User: The target is a PaaI family thioesterase from Actinomycetota.

Target sequence: MGTRYVSADPDRAVCELEVTTKLHQPGGIVHGGVYSALAEACASSGGLAWLAGNGIAVGVSNHTDFIRAVREGSLRAEATPLQRGRRLQLWQVAITEAQVGLVAHAKVRLANVRDTPSTPPTSPAEEAG

Starting minibinder: SGMTFQLRARKDGKIYYLARFEWEDENGETQYMYFVHILDKKGKVTLYLLSEEEFEELYKELQ

In silico complex, binder last:
Amino acid sequence: MGTRYVSADPDRAVCELEVTTKLHQPGGIVHGGVYSALAEACASSGGLAWLAGNGIAVGVSNHTDFIRAVREGSLRAEATPLQRGRRLQLWQVAITEAQVGLVAHAKVRLANVRDTPSTPPTSPAEEAG
Amino acid sequence: SGMTFQLRARKDGKIYYLARFEWEDENGETQYMYFVHILDKKGKVTLYLLSEEEFEELYKELQ
């Protein structure tokens, strides 16, 4: 079952996921792994927007803190960048639910894997500004 | 836990990034979530979280 929403630009990504019983662990609360997956997906949305088609952003690490239990509602993830460069990006992700508040927080590190140039350099690039 | 499958595919002027995220729950059982990022020609990124069935159907479509 697909649940989606992304509002992504290079500086901010927002993702929403409706809680269904398929996301529950046996105790009736959302699995911790759901938060980790949502955080990585949301951070990757921002990372891909930042790269603007120049390669892919691949998850390298995902540290997600689980703060409050959730049984129902809609999870809203908001990813914002902490650091971005040619090779790496670091994003923070806050996951909230309207009734509960902050339910999880993550730091997600992405590696930028750029495409191989289609044409080899024919000369040193002109360095003039 | 983490990403255990990725596919990058081009179709109809868009780039699709399919992924499967995997973790072990507190009972030791493996759980999965599936998603796709779609980058359109304007550089807009859209995310869909998919059921396993939707993921398999999209994977076939992108072959």

Expert: All structures and binding outcomes here are computed predictions, not measurements.

User: In the starting binder, Phe35 touches target Ala41 and Leu49 touches target Leu17. What does F35L+L49G do?

Expert: The predicted effect is strongly negative. Leu35 only grazes Ala41, Gly49 has no lasting contact, and the binder shifts. Shrinking both side chains probably leaves this hydrophobic patch underfilled.

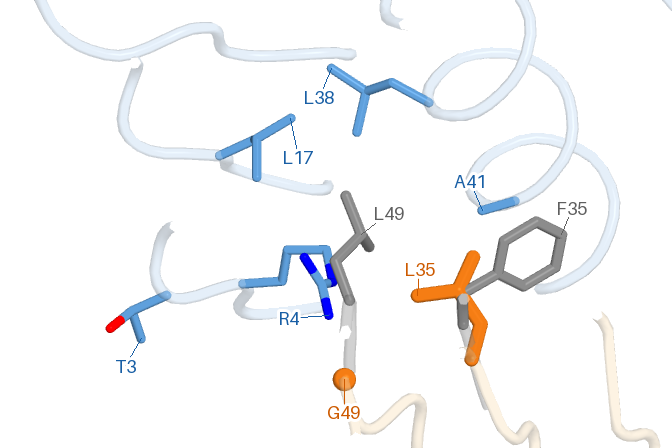
F35L+L49G near target Leu17 and Ala41, with old side chains gray, new ones orange and target residues blue. These views use one predicted model apiece and draw its polar contacts as dashes; only those that persist from model to model count as bonds in the text.

User: Binder Glu26 and Leu39 skim target Gln25 and Gly53, respectively. What about E26L+L39A?

Expert: This candidate is far inferior by the score. Leu26 rests against Gln25 and Ala39 brushes target Leu48. The damage may be indirect: binder Arg8 loses its salt bridge to target Asp115, and binder Tyr17 and His37 leave Leu48.

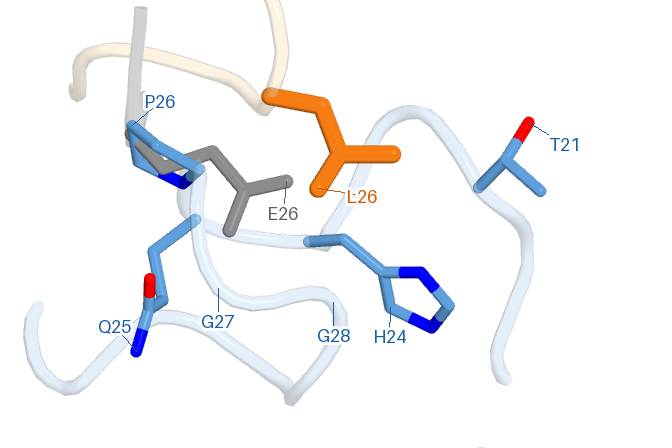
E26L near target Gln25, with the old binder overlaid on the new pose.

User: And R8N+L47K? Besides that salt bridge, binder Arg8 touches target Ile56, while binder Leu47 sits against target Val6, Cys15 and Ala41.

Expert: It is predicted to be highly deleterious. No reliable pose emerges. Burying lysine's charge in a nonpolar patch could be responsible, as could removing the salt bridge.

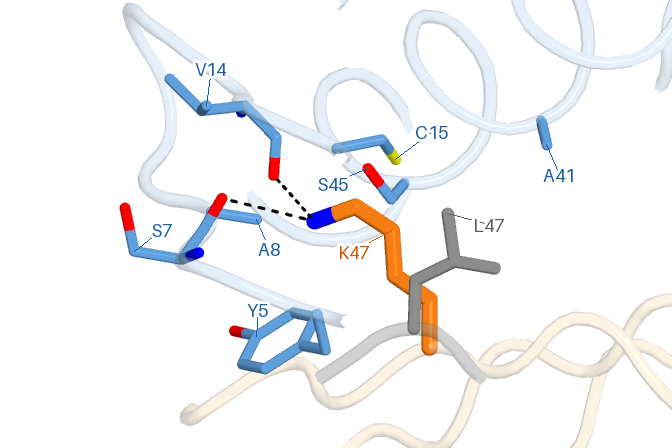
L47K near target Cys15 and Ala41.

User: W23F+L47R changes that same leucine and binder Trp23, which covers target His31, Gly33 and Val34. What happens?

Expert: The pair is predicted to destabilize the complex greatly. The binder cannot be placed with confidence, and a charge at position 47 is again a suspect.

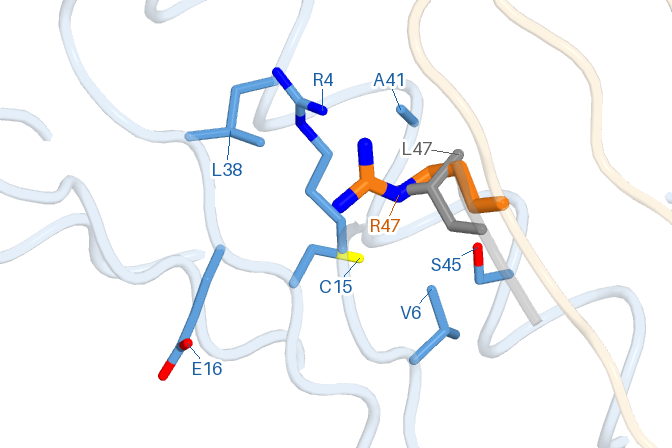
L47R near target Val6, Cys15 and Ala41.

User: How about Q31T+V45W? Binder Gln31 has no steady partner, and binder Val45 meets target Ser45, Leu48 and Ala49.

Expert: By the score, it is far inferior. Thr31 stays unengaged, Trp45 trades Ser45 for target Tyr5, and the pose moves. Tryptophan is probably too bulky against this helix.

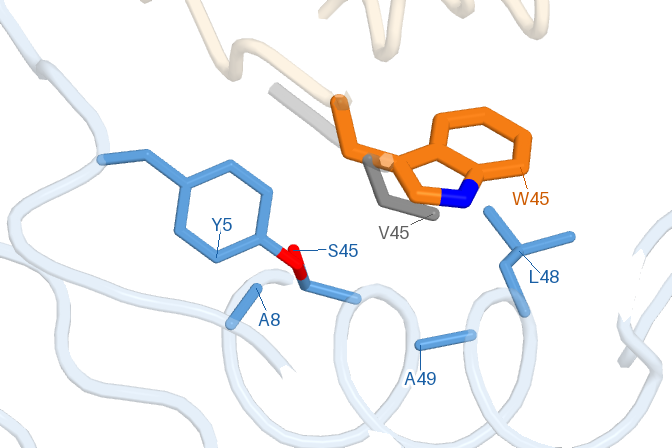
V45W near target Tyr5, Leu48 and Ala49.

User: What of R8K+V45Q, at the binder's contacts with target Asp115, Ile56 and that helix?

Expert: The predicted effect is large and negative. Lys8 keeps the salt bridge but leaves Ile56. Gln45 hydrogen-bonds to target Ser45, while binder His37 loses its bonds to the target backbone, so the two may compete.

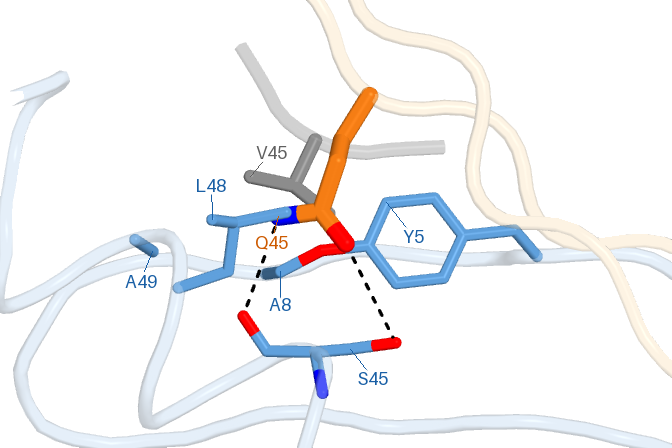
V45Q near target Ser45 and Leu48.

User: And Q31F+L47K, changing the binder's unengaged glutamine and the leucine on target Val6, Cys15 and Ala41?

Expert: It is predicted to be severely deleterious, with no trustworthy pose. Charge at binder position 47 gives this result alongside three different changes, making it the likely cause.

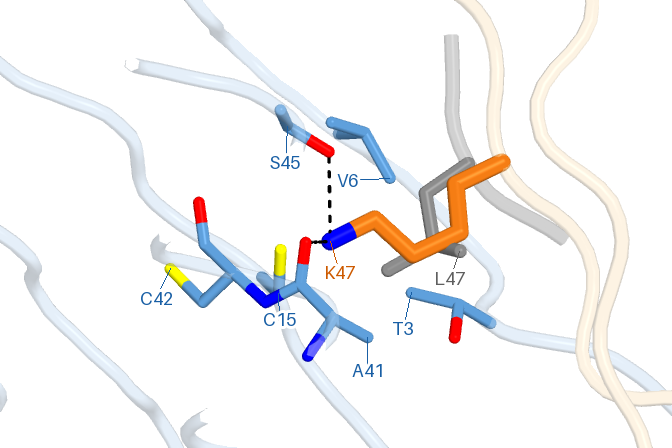
L47K near target Val6, Cys15 and Ala41.

User: Binder Phe21 lies on target Ser36, Ala37 and Glu40, and binder Tyr48 on target Arg4. How does F21Y+Y48K fare?

Expert: It is predicted to be roughly neutral, so the baseline stays. Tyr21 keeps the same partners and Lys48 only brushes Arg4. The conserved ring probably preserves the fit.

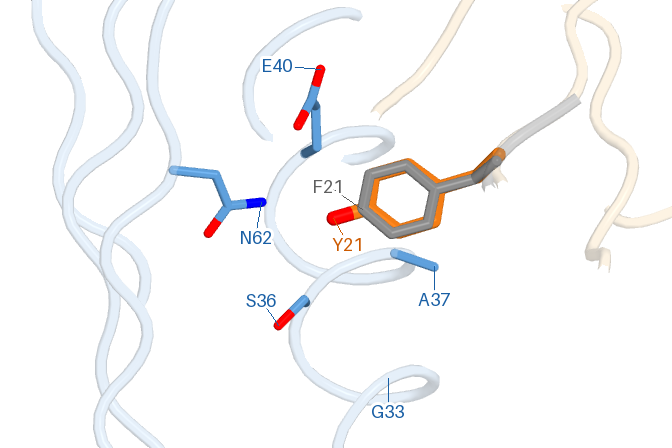
F21Y near target Ser36, Ala37 and Glu40.

User: What about Y17T+E54M? Binder Tyr17 contacts target Leu48 and Ile56, and binder Glu54 contacts target Met1.

Expert: The predicted effect is negative. Met54 still reaches Met1, but Thr17 holds no contact, presumably being too short to replace the ring.

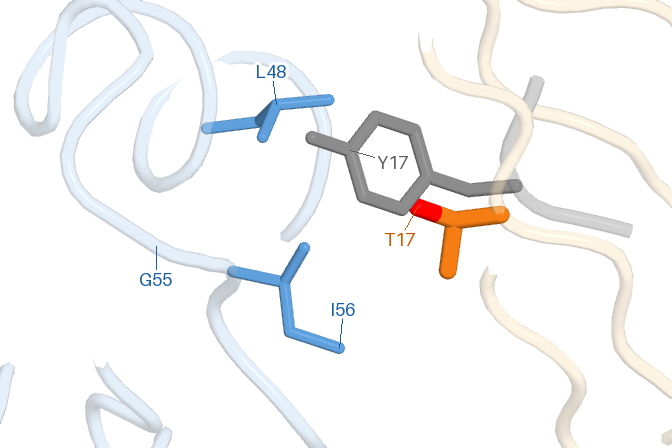
Y17T near target Leu48 and Ile56.

User: And W23Q+L47M, where the binder meets target His31, Gly33 and Val34 and the patch around Cys15?

Expert: This candidate is inferior by the score. Met47 retains leucine's partners, whereas Gln23 keeps only Gly33. Lost aromatic surface is the likelier cause, though neither change is isolated.

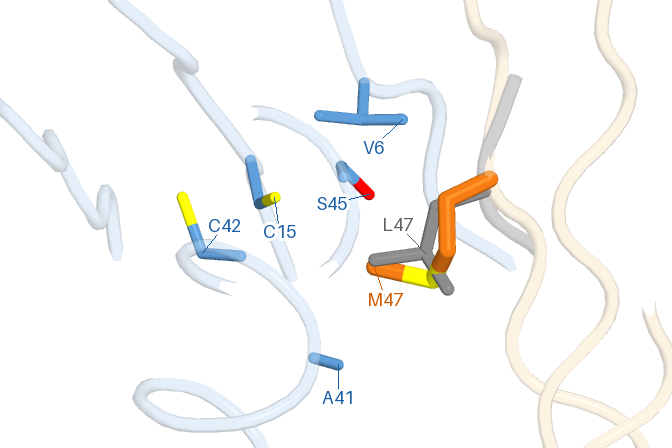
L47M near target Val6, Cys15 and Ala41.

User: F21Y+L49V alters the binder's ring on target Ser36, Ala37 and Glu40 and its leucine on target Leu17. What happens?

Expert: It is predicted to stabilize the complex and becomes the baseline. Both positions keep their partners. Binder Met3 gains target Ala41 and binder Phe5 gains target Ile56 and Val58, although binder His37 loses its bonds to the target backbone. Since F21Y appears in a neutral candidate too, valine, which suits strands, may be what helps, unless Y48K masks a benefit there.

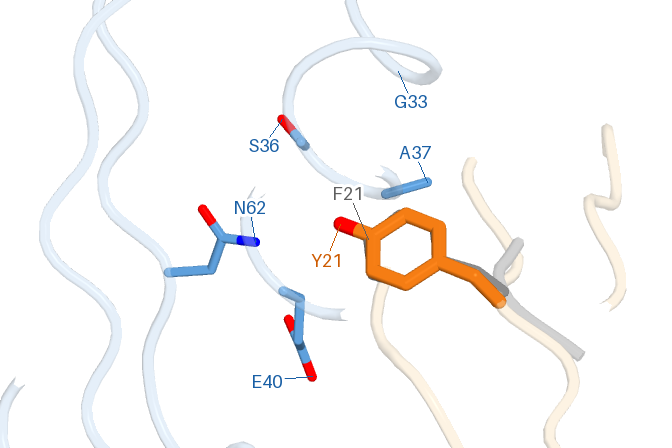
F21Y beside target Ser36, Ala37 and Glu40.

User: Binder Met33 touches target Val34 and Ala37, and binder Gly43 skims target Ala49. What does M33Y+G43L do?

Expert: Against the new baseline, it is far inferior by the score. Tyr33 keeps those partners and Leu43 reaches target Ala52, but the binder moves and its Met3 and Phe5 lose their recent gains. The added bulk may unseat it.

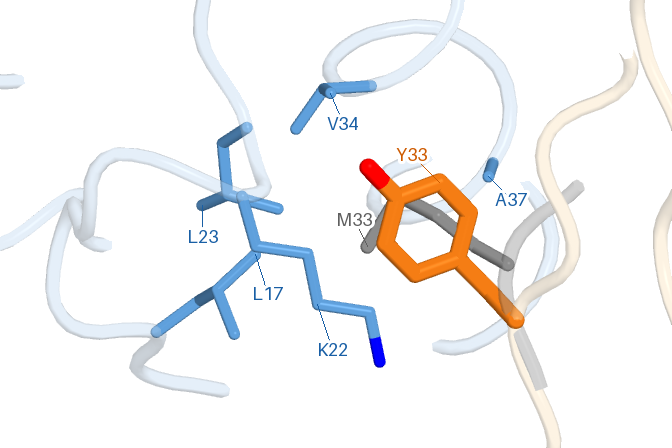
M33Y near target Val34 and Ala37.

User: How about F5W+Q31H? Binder Phe5 rests on target Ile56 and Val58, and binder Gln31 now grazes target His31.

Expert: The predicted effect is positive, and both changes join the baseline. Trp5 contacts target Ser44, Leu48 and Ile56 and hydrogen-bonds to the backbone of Ala57. Binder His31 settles against target His31. Tryptophan's broad ring and NH donor seem well suited here, though either change could contribute.

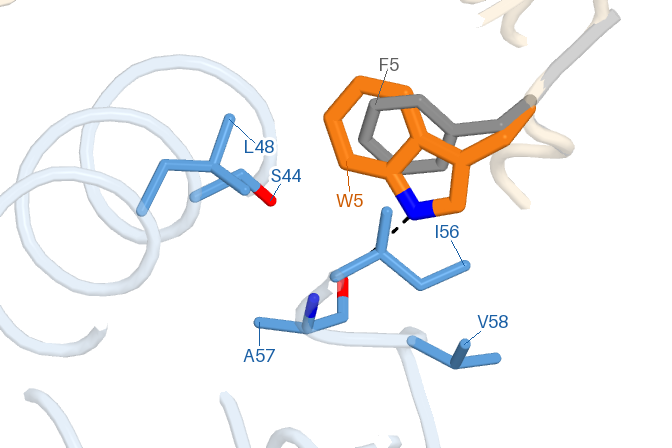
F5W near target Ser44, Leu48, Ile56 and Ala57.

User: And Y21R+E54Y? Binder Tyr21 covers target Ser36, Ala37 and Glu40, and binder Glu54 touches target Met1.

Expert: It is predicted to destabilize the complex markedly. Arg21 forms a salt bridge with Glu40 and bonds to the Ser36 backbone, while Tyr54 loses Met1. The new polar contacts apparently cannot offset losing the ring, the Met1 contact, or both.

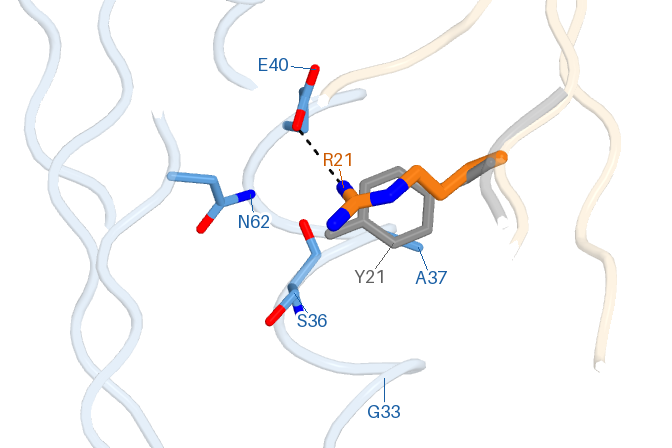
Y21R near target Ser36 and Glu40.

User: Binder Tyr17 sits on target Leu48 and Ile56, and binder Lys44 on target Ser7. What of Y17S+K44N?

Expert: The predicted effect is strongly negative. Neither new residue keeps a contact, and binder Trp5 loses Ile56. As with threonine, a small side chain at 17 probably leaves that hydrophobic surface uncovered.

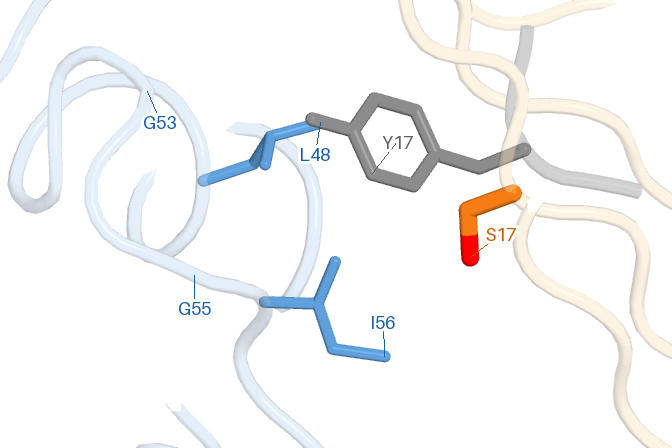
Y17S near target Leu48 and Ile56.

User: What about I15N+H37N? Binder Ile15 grazes target Gly53. Binder His37 touches target Ala41, Ser44, Ser45 and Leu48, hydrogen-bonding to Ser45.

Expert: This candidate is predicted to be highly deleterious. Asn15 is disengaged, Asn37 keeps the hydrogen bond but loses Ala41 and Ser44, and the pose shifts. Histidine's shape may matter beyond its hydrogen bonding.

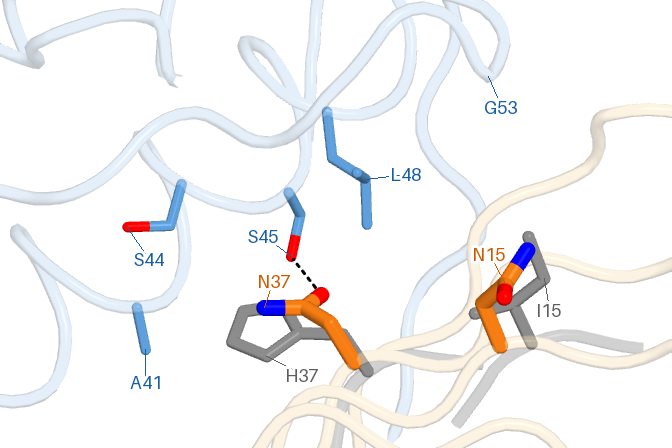
I15N+H37N near target Ala41, Ser45 and Gly53.

User: Which design is best overall, and what does this target want from a binder?

Expert: The best carries F5W+F21Y+Q31H+L49V and is far superior to the start by the score, with a confidently predicted interface.

Its sequence: SGMTWQLRARKDGKIYYLARYEWEDENGETHYMYFVHILDKKGKVTLYVLSEEEFEELYKELQ

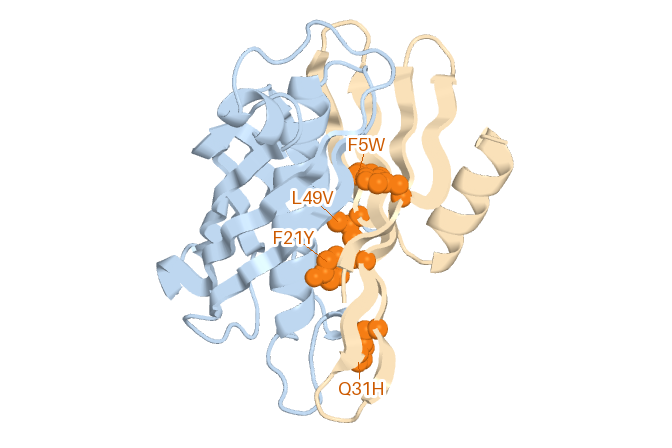
The whole final complex, with the target pale blue, the binder pale orange and the changed side chains as orange spheres.

The predictions favor a binder sheet laying mostly hydrophobic side chains over the target helix from Gly33 to Ala49, with binder Val45 and Leu47 pairing through backbone hydrogen bonds with target Ala8 and Val6.

They favor rings on the binder: Trp5 and Tyr17 over target Leu48 and Ile56, tyrosine or phenylalanine at 21 by target Ala37, Trp23 and perhaps His31 by target His31, and His37 at target Ser45. Elsewhere the binder appears to need compact Val45, nonpolar Leu47, Phe35 against target Ala41, a modest aliphatic residue at 49 against target Leu17, and Arg8 paired with target Asp115.

They disfavor charge at binder position 47, small polar residues at 17 or 23, a bulky or polar residue at 45, shrinking 35 and 49 together, and enlarging 33 and 43 together. Because the changes come in pairs, each single-position preference remains an inference.